# Tuning a minibinder against a HIT domain-containing protein

The target is a HIT domain-containing protein with this sequence: MSTLFSKIAAGEIPSYKCAENDTFFAFLDINPVAPGHTLVIPRQEIDYIFDMSDEDIAAFQVFAKKVARALKQAFPCRKVGQAVIGLEVNHAHIHLIPMQSEADIDFKHHVKMSEDELKAASEKIQKAFQQL

The starting minibinder has this sequence: RLSDYELRWLAHYALVPYAKENGYKNYYIEPSEIEEIESFEGYDPIQVDEDGNPILILKDEEGNWYRLIAKIEQ

In silico complex, binder last:
């Protein structure tokens, strides 16, 4: 059975898309810990990020870096934080989170973004990504 | 089995069209009271509670049933 994230990357379930290439896909978390909280995934269904080949994980991190650069342009933040956890969905994903301090990254505390705000945020990130 | 995270995602997208049809603007969709249920036969799949909040019935690919209430807030 394909994962939620496989279905999102395939367009079977909608998402607030931020960026993509032939191998990777980036979209907003709808239950974010901070505005602009973005998830970056391989299109291929890989459960555990450290099972990826050296070549694939390097490419994954390079793509995530480009998404993070777009995030920094789109959101006022000191830095974009990165986390790999992966226990809630069995599909490798990198969290990219605009932060002013480490306290802004608290996975037990979520912020509200309306549907209009999510849509506007994803469009802004996508525009910034395309201009890199 | 679907996790709470996955159920929240599915509920969000199931209700975006409902929110648009009912004229909601600049809104949040807040799922709550998520529970696994034994069967569906006691419920219409699309209902509202006493306060008008949508009640969603979802079934995963393994045949597990879930019920949740989704509050649409502005």

All structures and outcomes here come from computation, and none has been measured by experiment.

## Round 1: E30→L

After E30→L, the binder is predicted to bind more tightly. The glutamate, in a binder loop, only grazes the target's K112, whereas leucine rests against it. Lysine has a long hydrocarbon stem beneath its charged tip, which may be why a nonpolar neighbour suits it. The L30 variant becomes the working design.

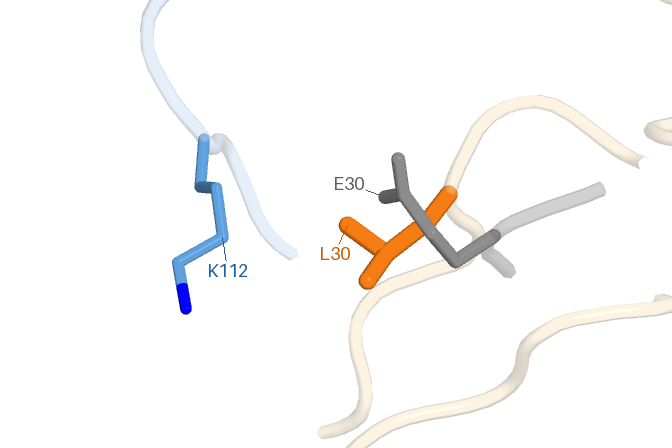
E30→L beside the target's K112, with the old side chain in gray, the new one in orange and the target residue in blue. Here and below, any dashes link polar atoms that lie close in one sampled model; the text goes by what most predictions agree on, which may be fewer bonds.

## Round 2: H12→N

The predicted affinity of the H12→N variant comes out behind that of the working design. From the binder's first helix, H12 hydrogen-bonds to the target's Y16 and lies against Y16 and I30. Asparagine is polar but shorter and has no ring, so it may struggle to do the same, though its placement is too uncertain to tell. H12 stays.

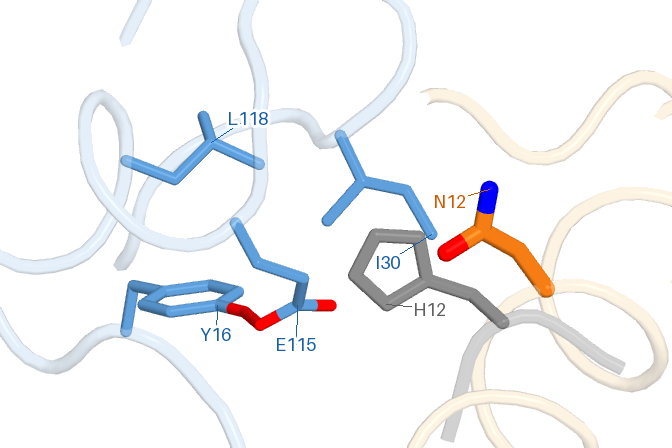
H12→N with the target's Y16, I30, E115 and L118.

## Round 3: V16→R

For V16→R, the predicted outcome is a looser binder than the working design. The binder's V16, on the first helix, touches the target's E115. Arginine could in principle pair with that glutamate, but it cannot be placed reliably, so the cause of the loss remains open. Valine is kept.

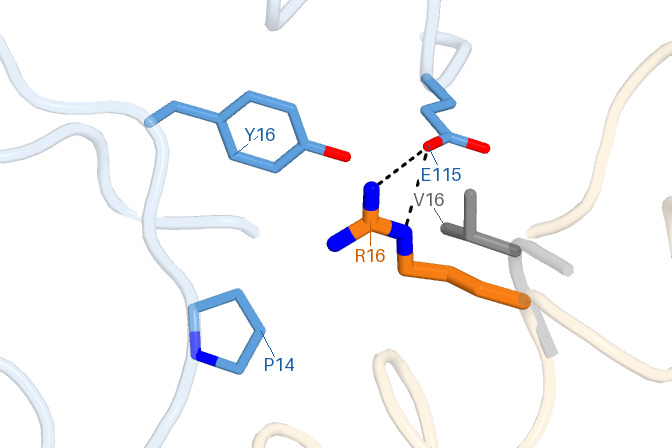
V16→R with the target's P14, Y16 and E115.

## Round 4: W9→Y

After W9→Y, the binder is expected to hold the target more tightly. Tryptophan, on the first helix, sits among the target's L4, I8, F27, D29 and I30. Tyrosine trades the D29 contact for one with I13 and hydrogen-bonds to the backbone of the target's P14, while the binder's L10 comes to rest on the target's L4.

This largely hydrophobic patch seems to suit an aromatic ring tipped with a hydroxyl that can reach the backbone. Y9 joins L30 in the working design.

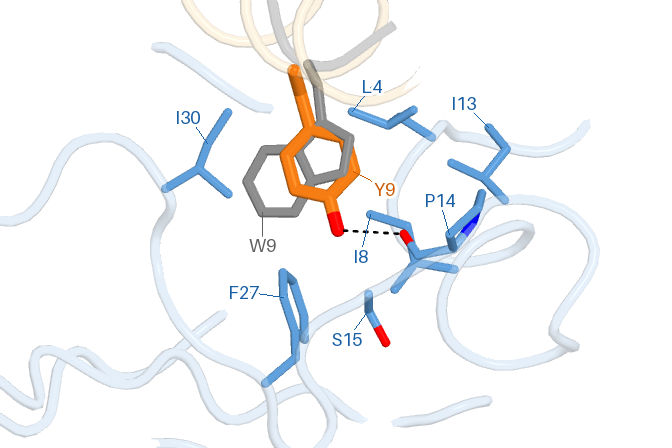
W9→Y among the target's L4, I8, I13, P14, S15, F27 and I30.

## Round 5: Y13→V

Set against the working design, the Y13→V variant comes out ahead in computed affinity. This first-helix tyrosine lies along the target's P14, S15 and Y16 and hydrogen-bonds to the Y16 backbone. Valine retains only the contact with P14.

The contacts alone do not explain the gain, though the bulky ring may carry a cost in fit that a compact side chain avoids. V13 is carried forward with Y9 and L30.

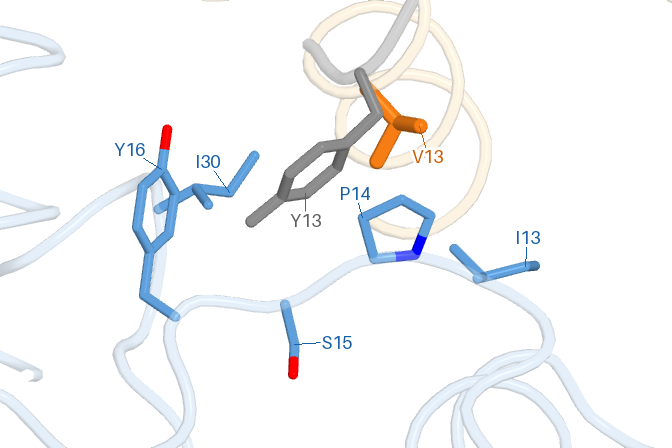
Y13→V with the target's I13, P14, S15, Y16 and I30.

## Round 6: H12→I

For H12→I, the prediction is a far looser binder than the working design. Isoleucine still meets the target's I30 but loses both the hydrogen bond and the packing with the target's Y16. Elsewhere, the binder's N26 gains a hydrogen bond to the target's S114, and the binder's K20 is no longer near the like charge of the target's K119. Both changes look helpful, yet apparently fail to make up for Y16. The mutation is dropped.

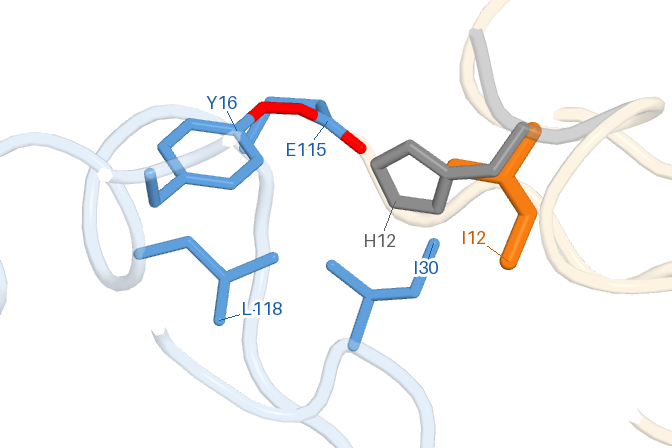
H12→I with the target's Y16, I30, E115 and L118.

## Round 7: Y27→T

After Y27→T, the binder is predicted to bind far more loosely. Y27, in a binder loop, leans on the target's E115, and their backbones share a hydrogen bond. Threonine only skims the target's S114 and E115, and the binder's L30 loses its contact with the target's K112. The binder's N26 and K20 change as in round 6.

A side-chain swap can thus cost a backbone bond, probably by altering how the loop lies. Y27 stays.

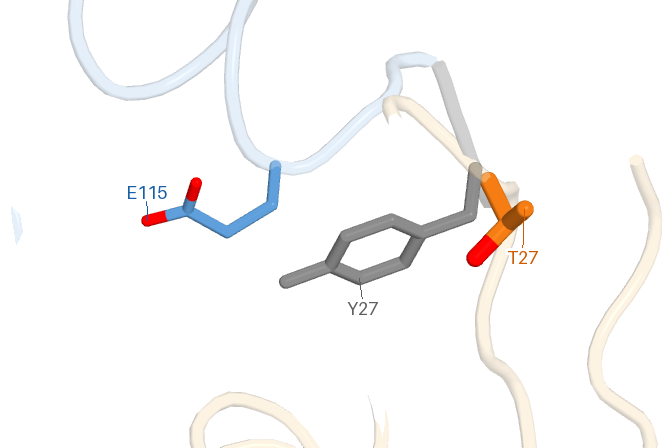
Y27→T beside the target's E115.

## Round 8: R8→D

The modelled affinity of the R8→D variant comes out about even with the working design. Arginine, on the first helix, just brushes the target's I30, and aspartate makes similarly faint contact with I30 and N31. Reversing the charge probably matters little because neither side chain is much engaged. The working design keeps R8.

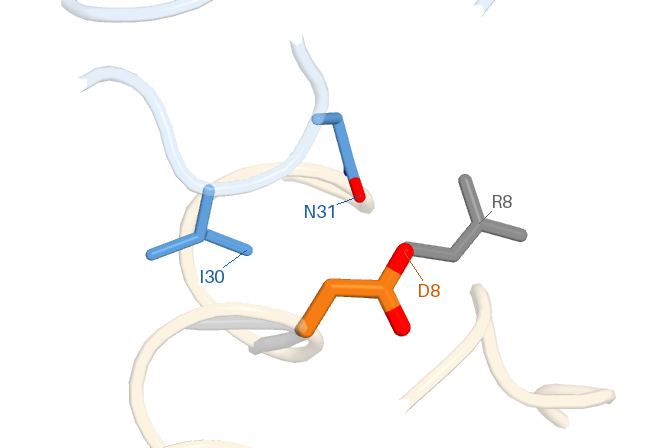
R8→D with the target's I30 and N31.

## Round 9: H12→L

For H12→L, the computed outcome is far weaker binding than the working design. Like isoleucine, leucine keeps the target's I30 and lets go of its Y16. The binder's N26 and K20 again change as in round 6, and its E62 reaches the target's M1, without rescuing the variant. Two differently shaped aliphatic residues fare alike, suggesting that hydrophobic bulk cannot replace histidine's polar ring. H12 is retained.

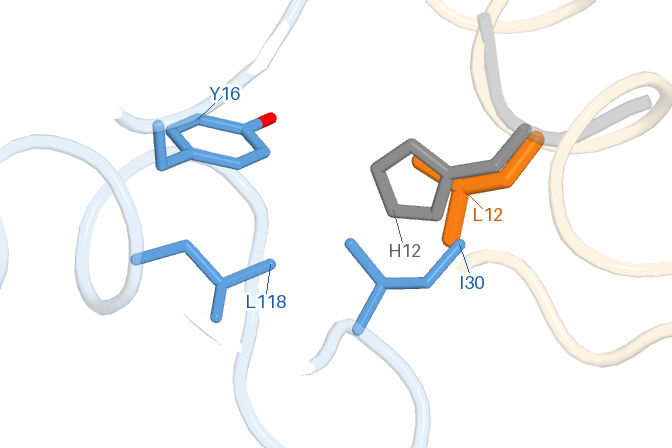
H12→L with the target's Y16, I30 and L118.

## Round 10: E73→D

After E73→D, the binder is expected to bind more loosely. E73, in a loop near the binder's C-terminus, forms a salt bridge with the target's K112. Aspartate has the same charge but is one methylene shorter and hardly reaches the lysine, which plausibly explains the loss. The binder's D4 also ends up near the like-charged target E88, while the bond from binder N26 to target S114 reappears. E73 stays.

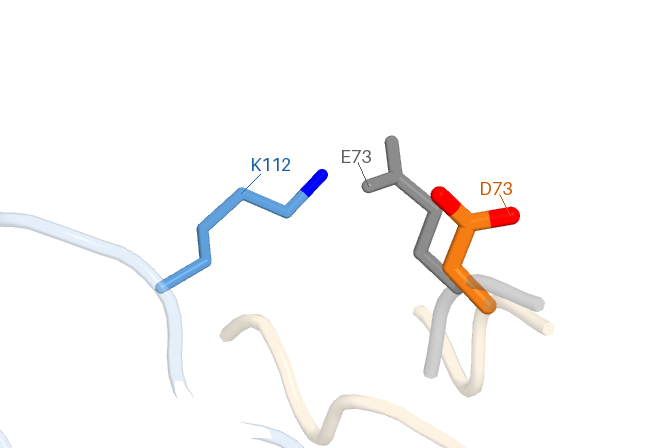
E73→D beside the target's K112.

## Round 11: L30→W

In predicted affinity, the L30→W variant falls behind the working design. Tryptophan gives up leucine's packing against the target's K112 and makes only glancing contact with the target's N31 and H110. The binder's N26 again bonds to the target's S114. The large ring appears unable to use the spot that leucine occupies, so L30 remains.

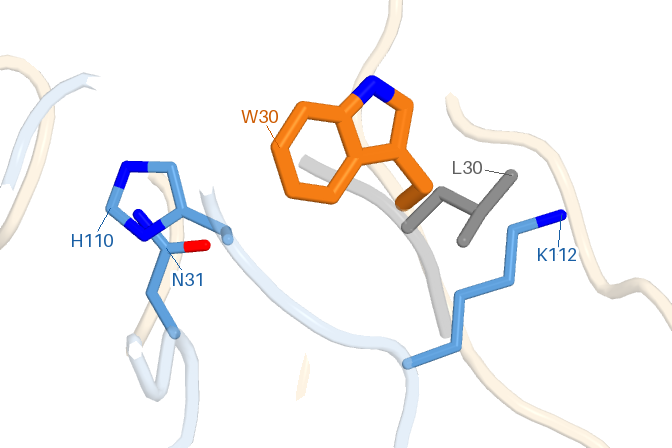
L30→W with the target's N31, H110 and K112.

## Round 12: H12→W

For H12→W, the modelled result is a looser binder than the working design. Tryptophan keeps a hydrogen bond to the target's Y16 and contact with I30, and adds the target's E115 and L118, but no longer lies against Y16. The binder's N26 gains hydrogen bonds to the target's S114 and D116, and its E62 meets the target's M1.

The surviving bond to Y16 may be why tryptophan costs less than isoleucine or leucine. Histidine still seems the better fit and is kept.

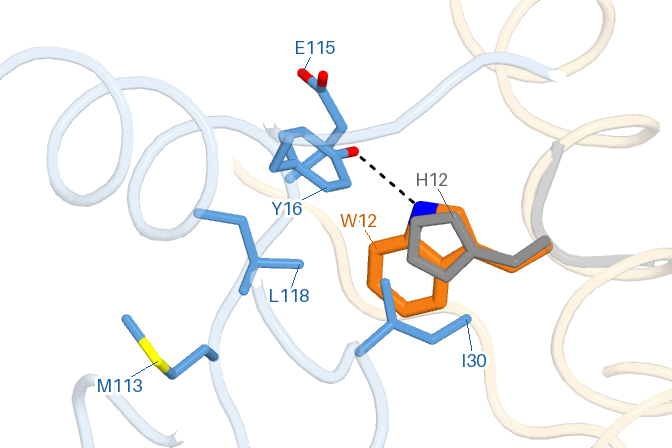
H12→W with the target's Y16, I30, M113, E115 and L118.

## Round 13: Y27→S

After Y27→S, binding is predicted to weaken. Serine preserves the backbone hydrogen bond with the target's E115 but loses the packing against it. The binder's H12 also stops resting on the target's Y16, although its N26 picks up the target's S114 and D116.

The loss is smaller than with threonine, consistent with the backbone bond and the ring each contributing. The working design keeps Y27.

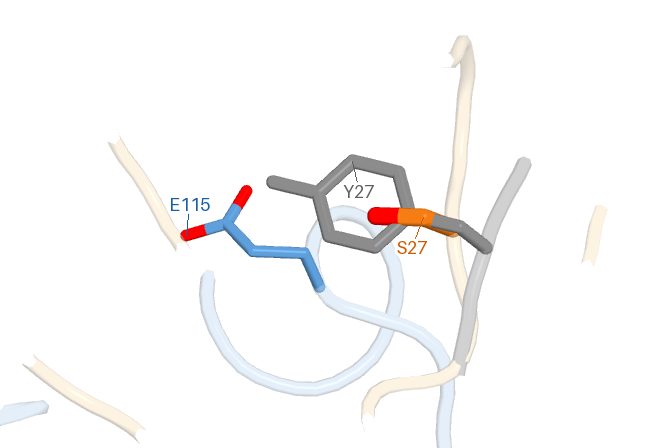
Y27→S beside the target's E115.

## Round 14: V16→H

The computed affinity of the V16→H variant comes out far behind the working design. Histidine maintains contact with the target's E115 and adds hydrogen bonds to it and to the target's Y16. The binder's N26 gains contacts with the target's S114 and D116, and its K20 moves clear of the target's K119.

Against these apparent gains, the binder's H12 loses its packing with the target's Y16. A larger residue one helical turn from H12 may disturb that arrangement, though the contacts hardly explain so large a drop. V16 stays.

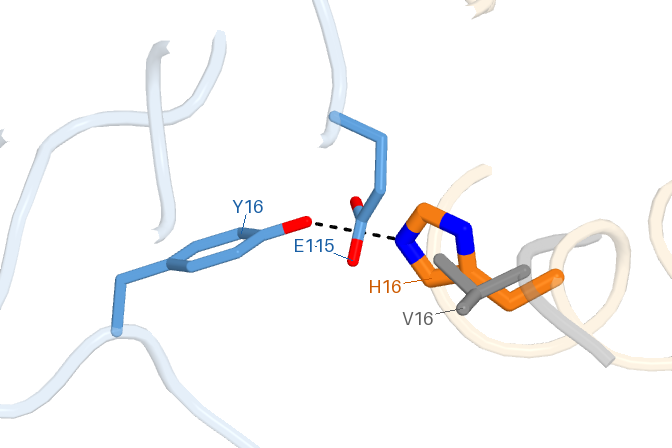
V16→H with the target's Y16 and E115.

## Round 15: E61→F

For E61→F, the prediction is a binder on par with the working design. The loop glutamate touches the target's M1 and forms a salt bridge with its K7. Phenylalanine instead settles against the target's L4 and K7, apparently exchanging a charge pair for nonpolar contact of similar worth. With no clear gain, E61 is kept.

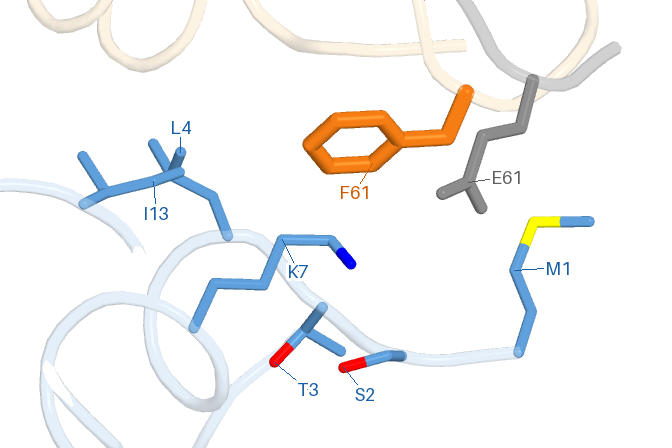
E61→F with the target's M1, S2, T3, L4, K7 and I13.

## Round 16: Y28→Q

After Y28→Q, the binder is expected to hold the target less tightly. Y28, in a binder loop, lies across the target's K112, M113 and S114. Glutamine keeps K112 and M113 but loses S114. The binder's L30 also loses its packing with K112, and its E73 loses the salt bridge, suggesting that the ring helps position this lysine for other partners. Y28 remains.

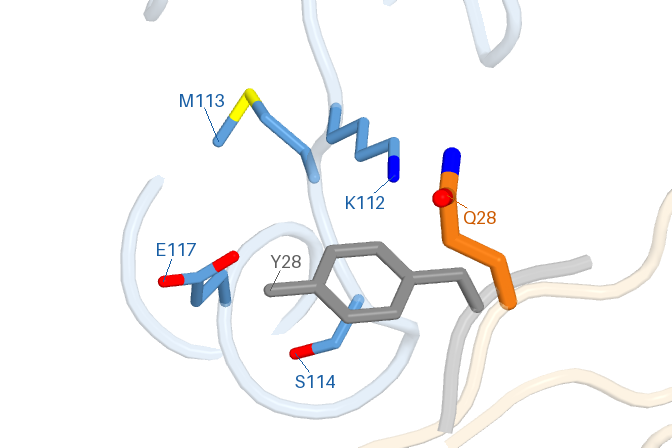
Y28→Q with the target's K112, M113, S114 and E117.

## Round 17: L30→V

The predicted affinity of the L30→V variant trails that of the working design. Valine is nonpolar like leucine but shorter, and scarcely reaches the target's K112. Taken with glutamate and tryptophan, this suggests that the position depends on length and shape as well as hydrophobicity. L30 stays.

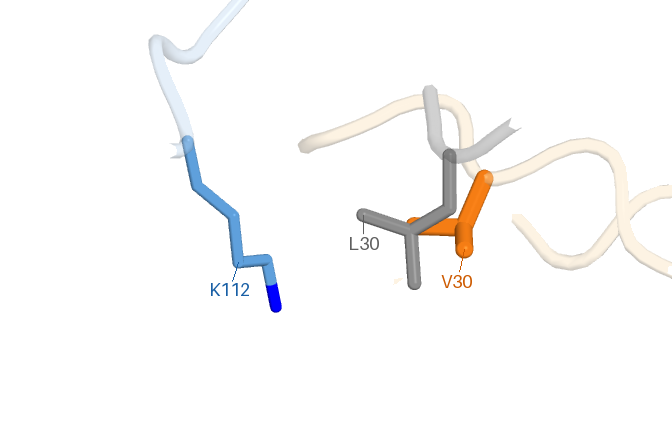
L30→V beside the target's K112.

## Round 18: Y5→V

For Y5→V, the computed outcome is binding about level with the working design. Y5, early in the first helix, contacts the target's F5, D29, E88 and V89 and hydrogen-bonds to D29. Valine keeps only E88 and V89, and the contacts do not explain why shedding the rest costs so little. The working design retains Y5.

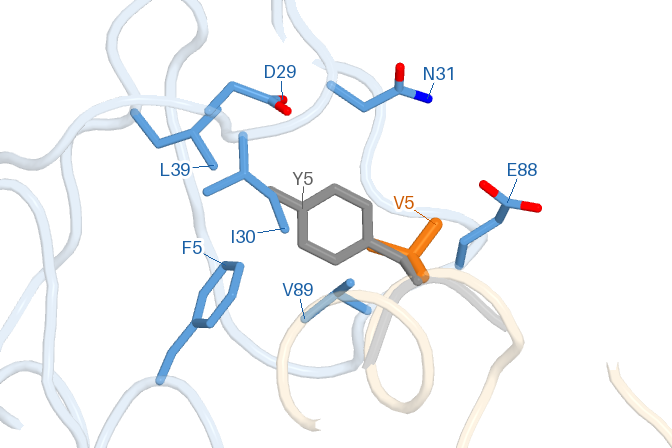
Y5→V with the target's F5, D29, I30, N31, L39, E88 and V89.

## The final design: W9→Y, Y13→V and E30→L

The best design of the series is the working design in place since round 5. It is predicted to bind far better than the starting minibinder, and its interface is modelled with confidence.

Its sequence is: RLSDYELRYLAHVALVPYAKENGYKNYYILPSEIEEIESFEGYDPIQVDEDGNPILILKDEEGNWYRLIAKIEQ

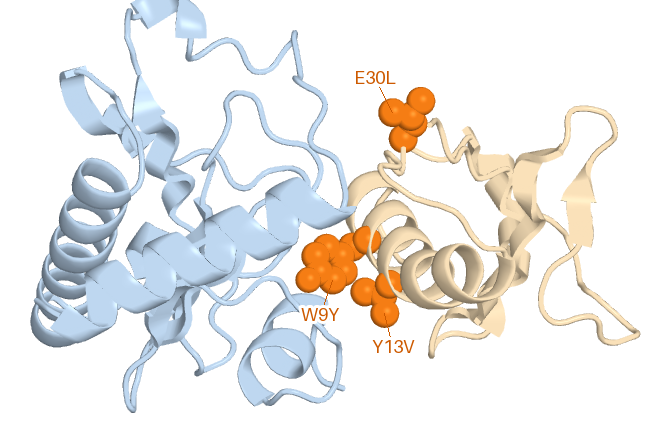
The whole final complex, with the target in pale blue, the binder in pale orange and the side chains that differ from the start as orange spheres.

## What this target wants from a binder

Along the binder's first helix, the predictions favor tyrosine at position 9, where it meets the target's hydrophobic L4, I8, I13 and I30 and bonds to the P14 backbone. At position 12 they favor histidine, which both hydrogen-bonds to the target's Y16 and rests against it. Compact valines do best among the residues tried at binder positions 13 and 16, facing the target's P14 and E115.

In the binder's loops, the predictions favor residues that hold the target's stretch from K112 to E115. The binder's Y27 supplies a backbone bond and packing at E115. Around K112, the binder does best with an aromatic ring at position 28, leucine at 30 and a glutamate at 73 long enough to form the salt bridge. Binder positions 5, 8 and 61 look more permissive, although each is tested with only one substitute.

The changes most strongly disfavored are aliphatic residues at binder position 12, histidine at 16 and threonine at 27. The predictions also argue against asparagine or tryptophan at 12, arginine at 16, serine at 27, tryptophan at 30 and shortening the side chains that surround the target's K112. More contacts do not reliably mean tighter predicted binding, so check first whether a mutation preserves the existing interactions with the target's Y16, K112 and E115.